Editing a minibinder against a Pseudomonas DUF7079 protein

The target is a DUF7079 family protein from Pseudomonas.

Target sequence, possibly a single domain: MMKSKNSPDGQLDKAPLWIALSDMFVDSETNYACIARVARNYPLPDVEFALFERVAPVCIGNMFSPVPPIWGGFHEKQLVADIEAYSRQRSRQGVLGRMGSFLFGRFIRLYCFHMWVDLRKAINAPGN

Starting binder sequence: MLRELYEELRRRFEEAGEENAARALEEMYRFATSPPASEGERERQEAIREFLLRFLEEALRALA

Co-folded model of the target and the binder:
């Protein structure tokens, strides 16, 4: 039983999932099997939400830099703090902010869809 | 024109204090205007550039 990592009335601890998913956004070949080993501990809808609505919005800019600052992995404590700050600001955004989030969410889904497909394949692979 | 629309919407996000939205728009613009990393990236970049142009036009029209 791999999914009882949180209190009964609290949220699942998402930091391990966020850290694992962030490896999809470094300038190196992605090891989807390693990410999947962590992601299996979470319901698939939570993994999808974490990828598209938390990790990618914070991390995707690393993929567009001509000299990506992140080559070997995101600094874990800073990553978690950045995602938490992103979540707080998203909950406080105004009408213009919601329009911006919609635009960015559509961009992320267009850009990252095949990465999500690869992760799902790894999650569902025999022996994982 | 993509650049002019981008600059105007970004300015509006910044003036409204929507820093996450402004940063997101900058990242999308940078992607849409940078050289593609591969042939597959070029096709995706072109689709996203067209989406971005349409969205910027509609957003600024709605804000006018």
């Amino acid at each position: 039983m791999m999914k009882s990592k949180n209190s009964p009335d609290g949220q699942l601890d998402k930091a391990p999932l966020w850290i694992a998913l962030s490896d999809m956004f470094v300038d190196s070949e992605t090891n989807y099997a390693c990410i999947a080993r962590v992601a299996r501990n979470y319901p698939l809808p939570d993994v999808e939400f974490a990828l598209f609505e938390r990790v990618a919005p914070v991390c995707i800019g690393n993929m567009f830099s001509p000299v990506p600052p992140i080559w070997g992995g995101f600094h874990e404590k800073q990553l978690v703090a950045d995602i938490e700050a992103y979540s707080r600001q998203r909950s406080r955004q105004g009408v213009l902010g919601r329009m911006g989030s919609f635009l960015f969410g559509r961009f992320i889904r267009l850009y990252c869809f095949h990465m999500w497909v690869d992760l799902r394949k790894a999650i569902n692979a025999p022996g994982n | 024109m993509l650049r002019e629309l981008y600059e105007e919407l970004r300015r509006r996000f910044e003036e409204a204090g929507e820093e996450n939205a402004a940063r997101a728009l900058e990242e999308m613009y940078r992607f849409a205007t940078s050289p593609p990393a591969s042939e597959g990236e070029r096709e995706r970049q072109e689709a996203i550039r067209e989406f971005l142009l349409r969205f910027l036009e509609e957003a600024l029209r709605a804000l006018a």

Every structure and every change in binding described here is a computed prediction, not a measurement.

Step 1 makes the edit N20T in the starting binder, the first incumbent. N20, in helix 2, rests against target Y86 and Q89 and hydrogen-bonds to Q89. N20T is predicted to be binding-neutral, so the incumbent stays. T20 only grazes Q89, and binder E18 loses contact with target L96. The asparagine's hydrogen bond therefore seems to contribute little.

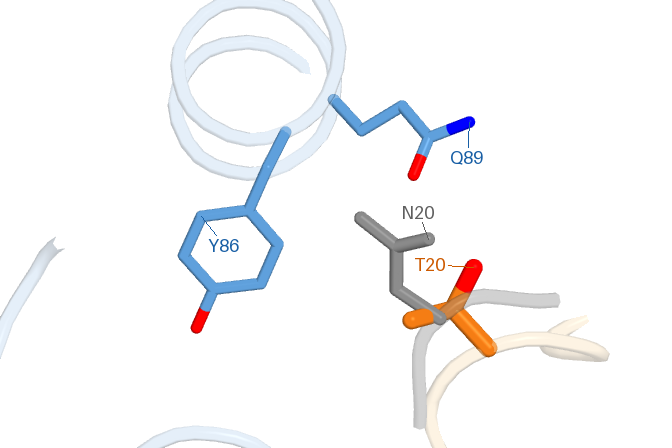
N20T beside target Y86 and Q89, with the old side chain gray, the new one orange and target residues blue. Throughout, dashed lines are the polar contacts of just the one model drawn; the discussion ignores those that don't recur across predictions.

Step 2 is N20E/F55Y. Binder N20 meets target Y86 and Q89, while F55, in helix 3, lies against target M99, F102 and L103. For the binder carrying both edits, predicted association is on par with the incumbent, which is kept. E20 retains only packing against Q89, and Y55 touches F102 and L103 but not M99. Both substitutions appear tolerated, although opposing effects could cancel.

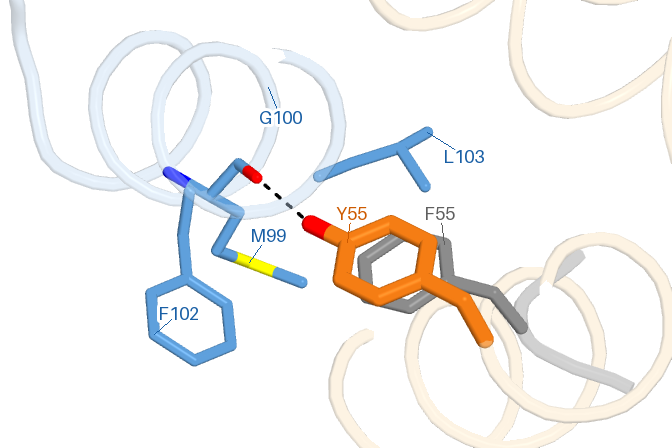
F55Y with target M99, G100, F102 and L103.

Step 3 is A24I/F31W, both in helix 2. A24 sits against target F104, and F31 among target F64, F107 and Y111. If the binder takes on this pair, its engagement is expected to be impaired, and the pair is dropped. I24 still meets F104, but W31 loses F107, and binder A59 parts from target M99. Extra bulk at either position may fit this aromatic surface poorly.

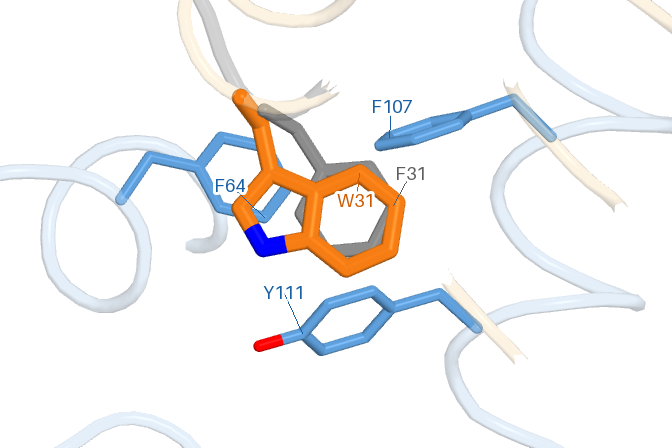
F31W with target F64, F107 and Y111.

Step 4 is E18H/F55V. Binder loop residue E18 touches target Q93, L96 and G97 and hydrogen-bonds to the backbone of G94 and G97. F55 covers target M99, F102 and L103. This variant's predicted binding is far weaker than the incumbent's. No reliable pose emerges, so new contacts are unknown. Histidine may be a poor replacement for a carboxylate that accepts backbone hydrogen bonds, and valine lacks the ring's reach.

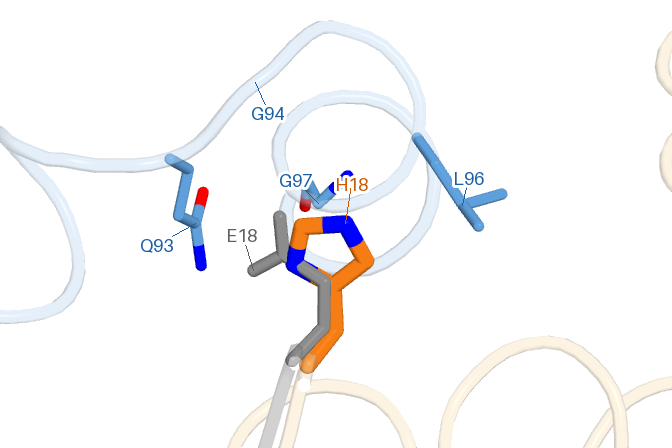
E18H with target Q93, G94, L96 and G97.

Step 5 is G17T/A24L. G17, in the binder's loop, brushes target Q89, and A24 faces target F104. Applied to the incumbent, the pair is predicted to disfavor binding, and the binder's placement becomes uncertain. Leucine may crowd F104, as isoleucine might have in step 3, or the loop may need glycine's flexibility.

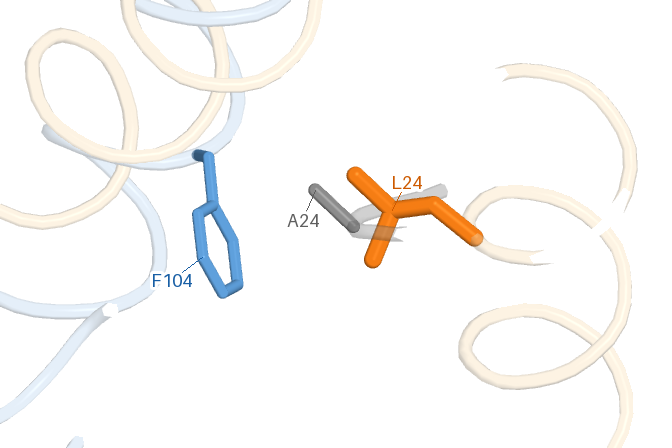
A24L near target F104, with the variant laid onto the earlier design's pose.

Step 6 is A16G/M28Y. A16, in helix 1, has marginal contact with target L96, and M28, in helix 2, nestles among target L103, F104 and F107. Carrying these edits, the binder is severely impaired in predicted binding, with no dependable pose. A rigid, hydroxyl-bearing ring may not fit where flexible methionine does, and glycine could also weaken helix 1.

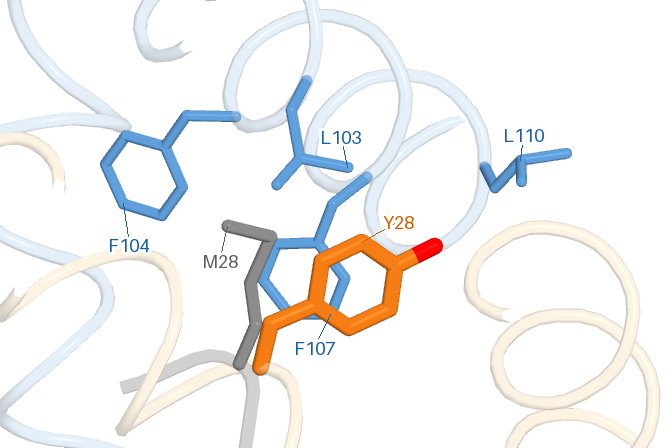
M28Y with target L103, F104, F107 and L110.

Step 7 is N20L/L52K. N20 contacts target Y86 and Q89, and L52, in helix 3, contacts target L103. The pair is a large predicted loss for binding and leaves the complex poorly defined. Since position 20 has tolerated other residues, the likelier cause is lysine's charge beside hydrophobic L103, though that edit is not tested alone.

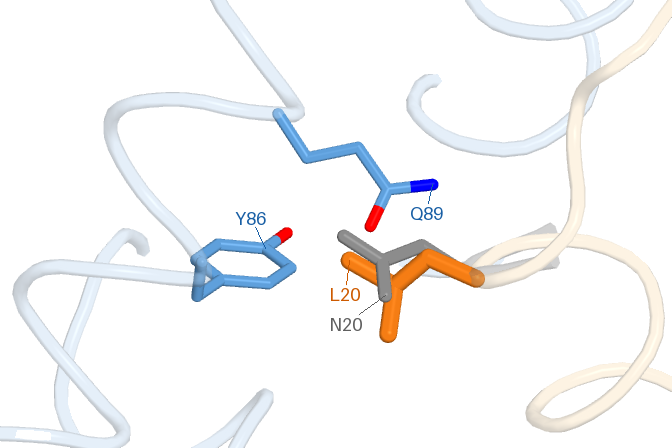
N20L near target Y86 and Q89, with the variant laid onto the earlier design's pose.

Step 8 is F13L. F13 extends from helix 1 to target L96 and M99. For the binder carrying F13L, association is computed to be disfavored relative to the incumbent. The pose is too uncertain to read, but hydrophobic character alone seems insufficient here, and the ring's size or shape probably matters.

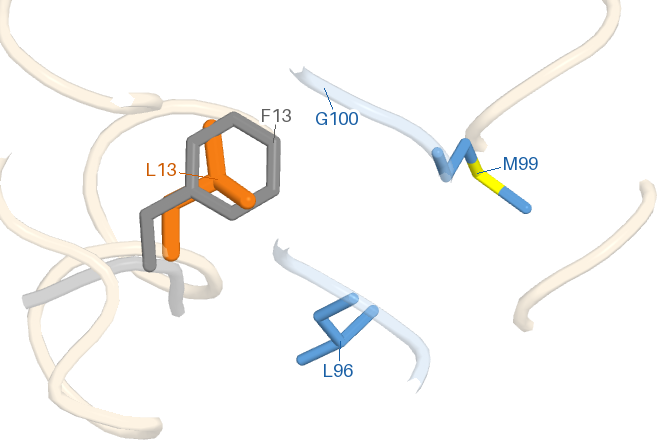
F13L with target L96, M99 and G100.

Step 9 is I48K. I48, in helix 3, fits against target F107, L110 and Y111. If the binder takes on I48K, its engagement is predicted to be greatly impaired. No trustworthy arrangement is found. Burying a charge among these largely nonpolar side chains would strip away its water with little compensation, which plausibly explains the loss.

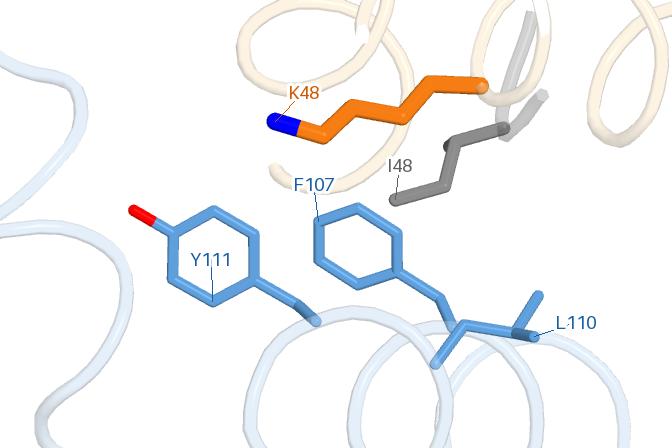
I48K near target F107, L110 and Y111, with the variant laid onto the earlier design's pose.

Step 10 is R44M/L63F, at opposite ends of helix 3. R44 lies along target Y111 and hydrogen-bonds to its backbone, and L63 touches target L96. The variant's modelled binding is weaker than the incumbent's, and its pose is unresolved. Methionine cannot supply arginine's hydrogen bond, and phenylalanine may be too bulky beside L96. Either could be responsible.

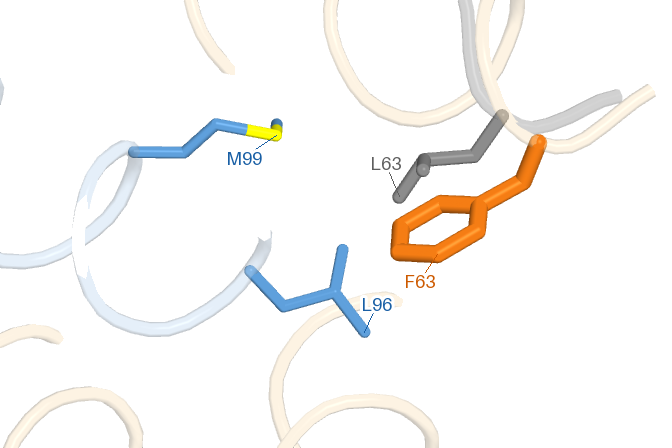
L63F with target L96 and M99.

Step 11 is E18N. E18 rests on target Q93, L96 and G97, with hydrogen bonds to the backbone of G94 and G97. Applied to the incumbent, still the starting design, E18N disfavors binding in the prediction. Its contacts cannot be assigned reliably. Glutamate's reach or charge seems to matter, consistent with the histidine variant in step 4.

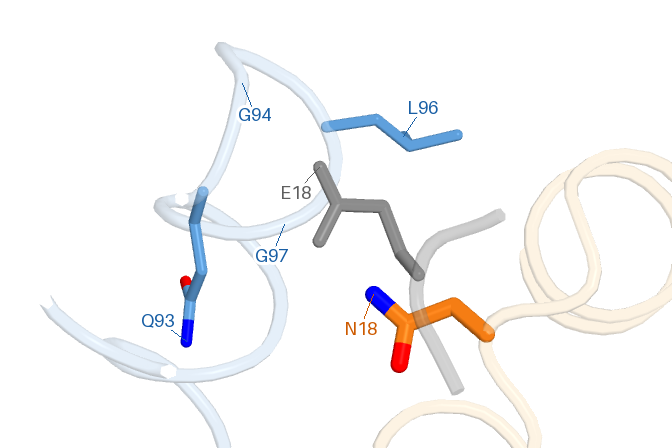
E18N with target Q93, G94, L96 and G97.

Step 12 is N20Q/A21N. N20 meets target Y86 and Q89, while its helix 2 neighbour A21 scarcely reaches target G100. Carrying this pair, the binder is improved in predicted binding and becomes the incumbent. Q20 keeps the packing and hydrogen bond with Q89. N21 settles against G100 and hydrogen-bonds to the backbone of target G97 and S101, while binder E18 gives up its backbone bonds. Glycines leave the target's main chain accessible, which probably suits a small amide, though neither edit is isolated.

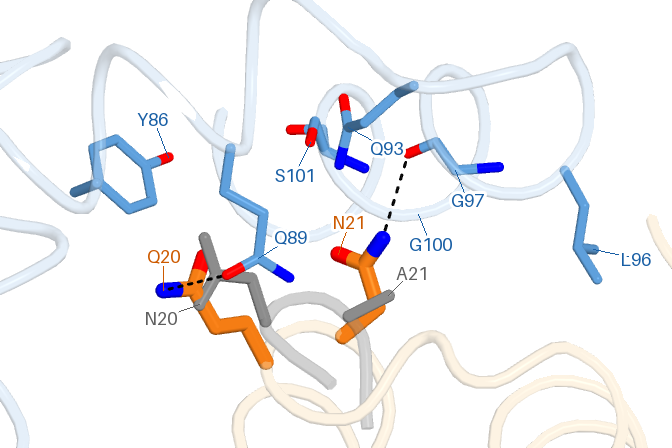
N20Q/A21N with target Y86, Q89, G97, G100 and S101.

Step 13 is Q20E/N21A. Q20 hydrogen-bonds to target Q89, and N21 to the backbone of target G97 and S101. The pair is a predicted loss for binding, so Q20 and N21 stay. E20 touches Q89 without a hydrogen bond, and A21 only skims target G100. Binder E18 regains its bond to G97 and binder L52 meets target L103, apparently without compensating. Since E20 seems tolerated in step 2, losing N21 is the likelier cause.

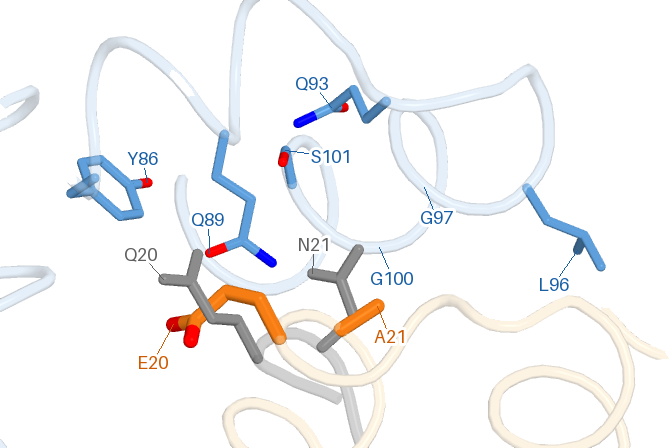
Q20E/N21A with target Y86, Q89, G97, G100 and S101.

Step 14 is I48F/F55Y. I48 touches target F107, L110 and Y111, and F55 touches target M99, F102 and L103. For the binder carrying both, predicted association is favored over the incumbent, and both are carried forward. F48 now spans L103, F107 and L110, while Y55 keeps F102 and L103 and hydrogen-bonds to the M99 backbone. Binder L52 gains L103, but binder R44, F51 and A59 lose packing against target Y111, L110 and M99, respectively. The larger ring at 48 may fill the hydrophobic surface better. The new hydroxyl may also help, although F55Y brings no gain in its step 2 pairing.

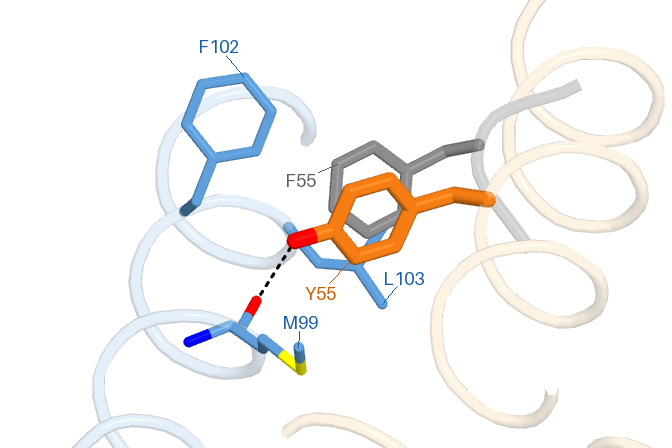
F55Y with target M99, F102 and L103.

Step 15 is F31M/F48I. F31 contacts target F64, F107 and Y111, and F48 contacts target L103, F107 and L110. If the binder takes on these edits, its engagement is expected to be impaired, so the incumbent stands. M31 keeps the same partners, but I48 holds only F107, and binder M28, F51 and L52 all lose L103. New hydrogen bonds link binder E18 to target Q93 and binder Q20 to the target P57 backbone, and binder E27 meets F64. These gains apparently cannot offset looser packing around L103.

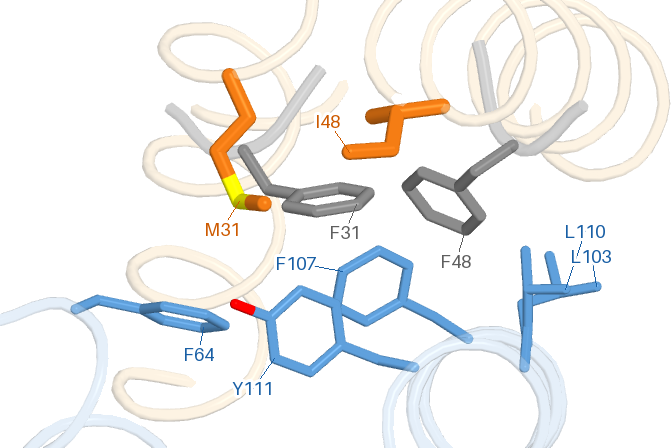
F31M/F48I with target F64, L103, F107, L110 and Y111.

Step 16 is A24L/Y55F. A24 abuts target F104, while Y55 touches target F102 and L103 and bonds to the M99 backbone. This variant's computed binding is far weaker than the incumbent's, with no credible pose. The missing hydroxyl may contribute, but phenylalanine is accommodated at 55 earlier, and each variant enlarging A24 has fared worse, which suggests crowding at F104.

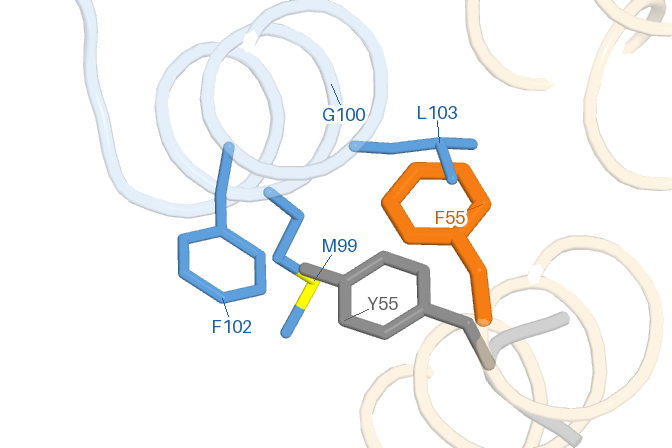
Y55F near target M99, G100, F102 and L103, with the variant laid onto the earlier design's pose.

Step 17 is E27L. E27, in helix 2, makes only glancing contact with target I60, G61, F64 and F104. Applied to the incumbent, E27L is predicted to favor binding, and it is adopted. L27 presses against target F64 and F107, and binder R44 gains a hydrogen bond to the target Y111 backbone. Replacing a carboxylate with leucine probably extends the hydrophobic interface over these rings.

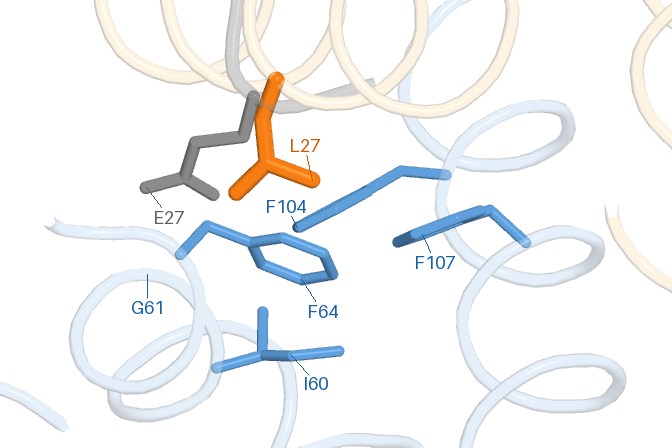
E27L with target I60, G61, F64, F104 and F107.

Step 18 is F13V/L52A. F13 now lies against target L96 and G100, and L52 against target L103. Carrying this pair, the binder is greatly impaired in predicted binding, and the incumbent remains. V13 and A52 hardly reach L96 and L103, respectively, and binder N21 and R44 lose their bonds to target S101 and Y111. Binder R12, E18 and Q20 pick up contacts with target L96, G94 and Q89, but the shortened side chains probably leave gaps that cost more.

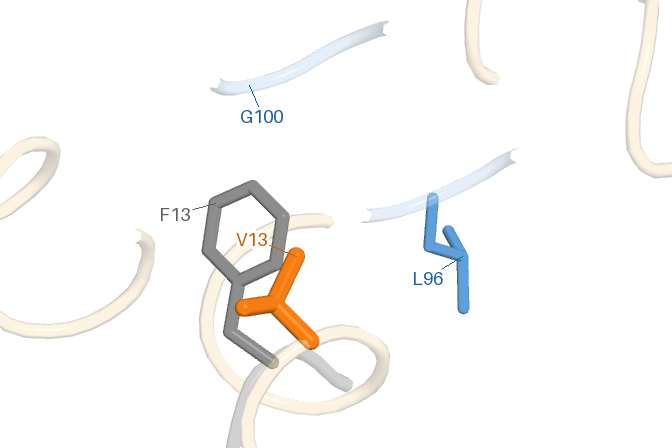
F13V with target L96 and G100.

Step 19 is N21A/F48L. N21 rests on target G100 and bonds to the G97 and S101 backbone, and F48 now touches target F107 and L110. The pair is a large predicted loss for binding and is dropped. A21 merely brushes G97 and G100. L48 keeps its partners and adds target Y111, while binder L27 and L63 lose target F107 and M99. Binder E18 again bonds to target G94 and G97, and binder Q20 meets target Q89. Losing the asparagine's hydrogen bonds is a plausible cause, as in step 13, though removing the ring may add to it.

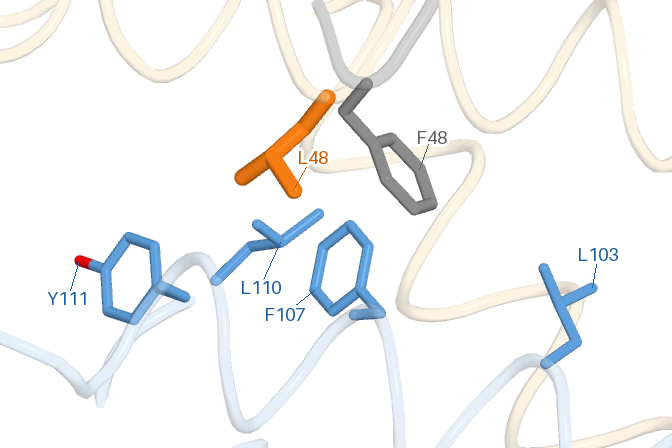
F48L with target L103, F107, L110 and Y111.

The best design overall is the incumbent from step 17, carrying N20Q/A21N/E27L/I48F/F55Y. It is predicted to bind far better than the start, and its interface is modelled with confidence.

Final binder sequence: MLRELYEELRRRFEEAGEEQNARALELMYRFATSPPASEGERERQEAFREFLLRYLEEALRALA

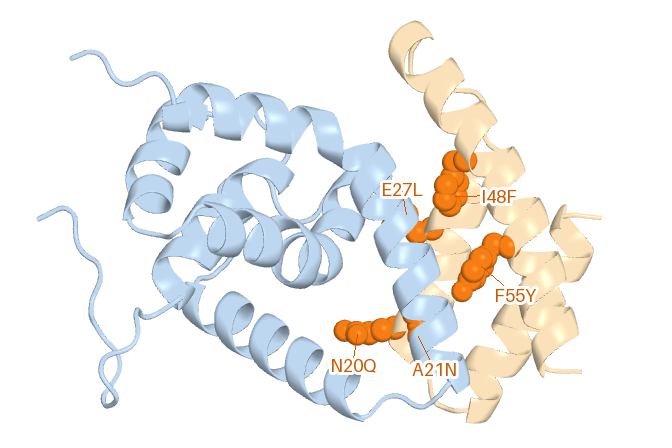
The final complex, with the target pale blue, the binder pale orange and side chains that differ from the start as orange spheres.

The predictions favor a closely fitted hydrophobic face over target L96 to Y111 and nearby F64. On the binder, that means aromatic F13 against target L96 and G100, with F31 and F48 around target F107. Leucine is preferred to glutamate at 27, beside target F64 and F107. Binder M28, F51, L52 and Y55 surround target L103, and small A24 leaves room for target F104.

The favored polar side chains mostly reach the target's backbone: binder N21 to G97 and S101, Y55 to M99, and R44 to Y111. Glutamate is worth keeping at binder position 18, while position 20 accepts several polar residues.

Single edits argue against trading binder F13 for leucine, replacing E18 with asparagine, or placing lysine at 48. With less certainty, paired edits argue against enlarging A24, putting tyrosine at 28, replacing F31, removing N21, or making position 52 small or charged.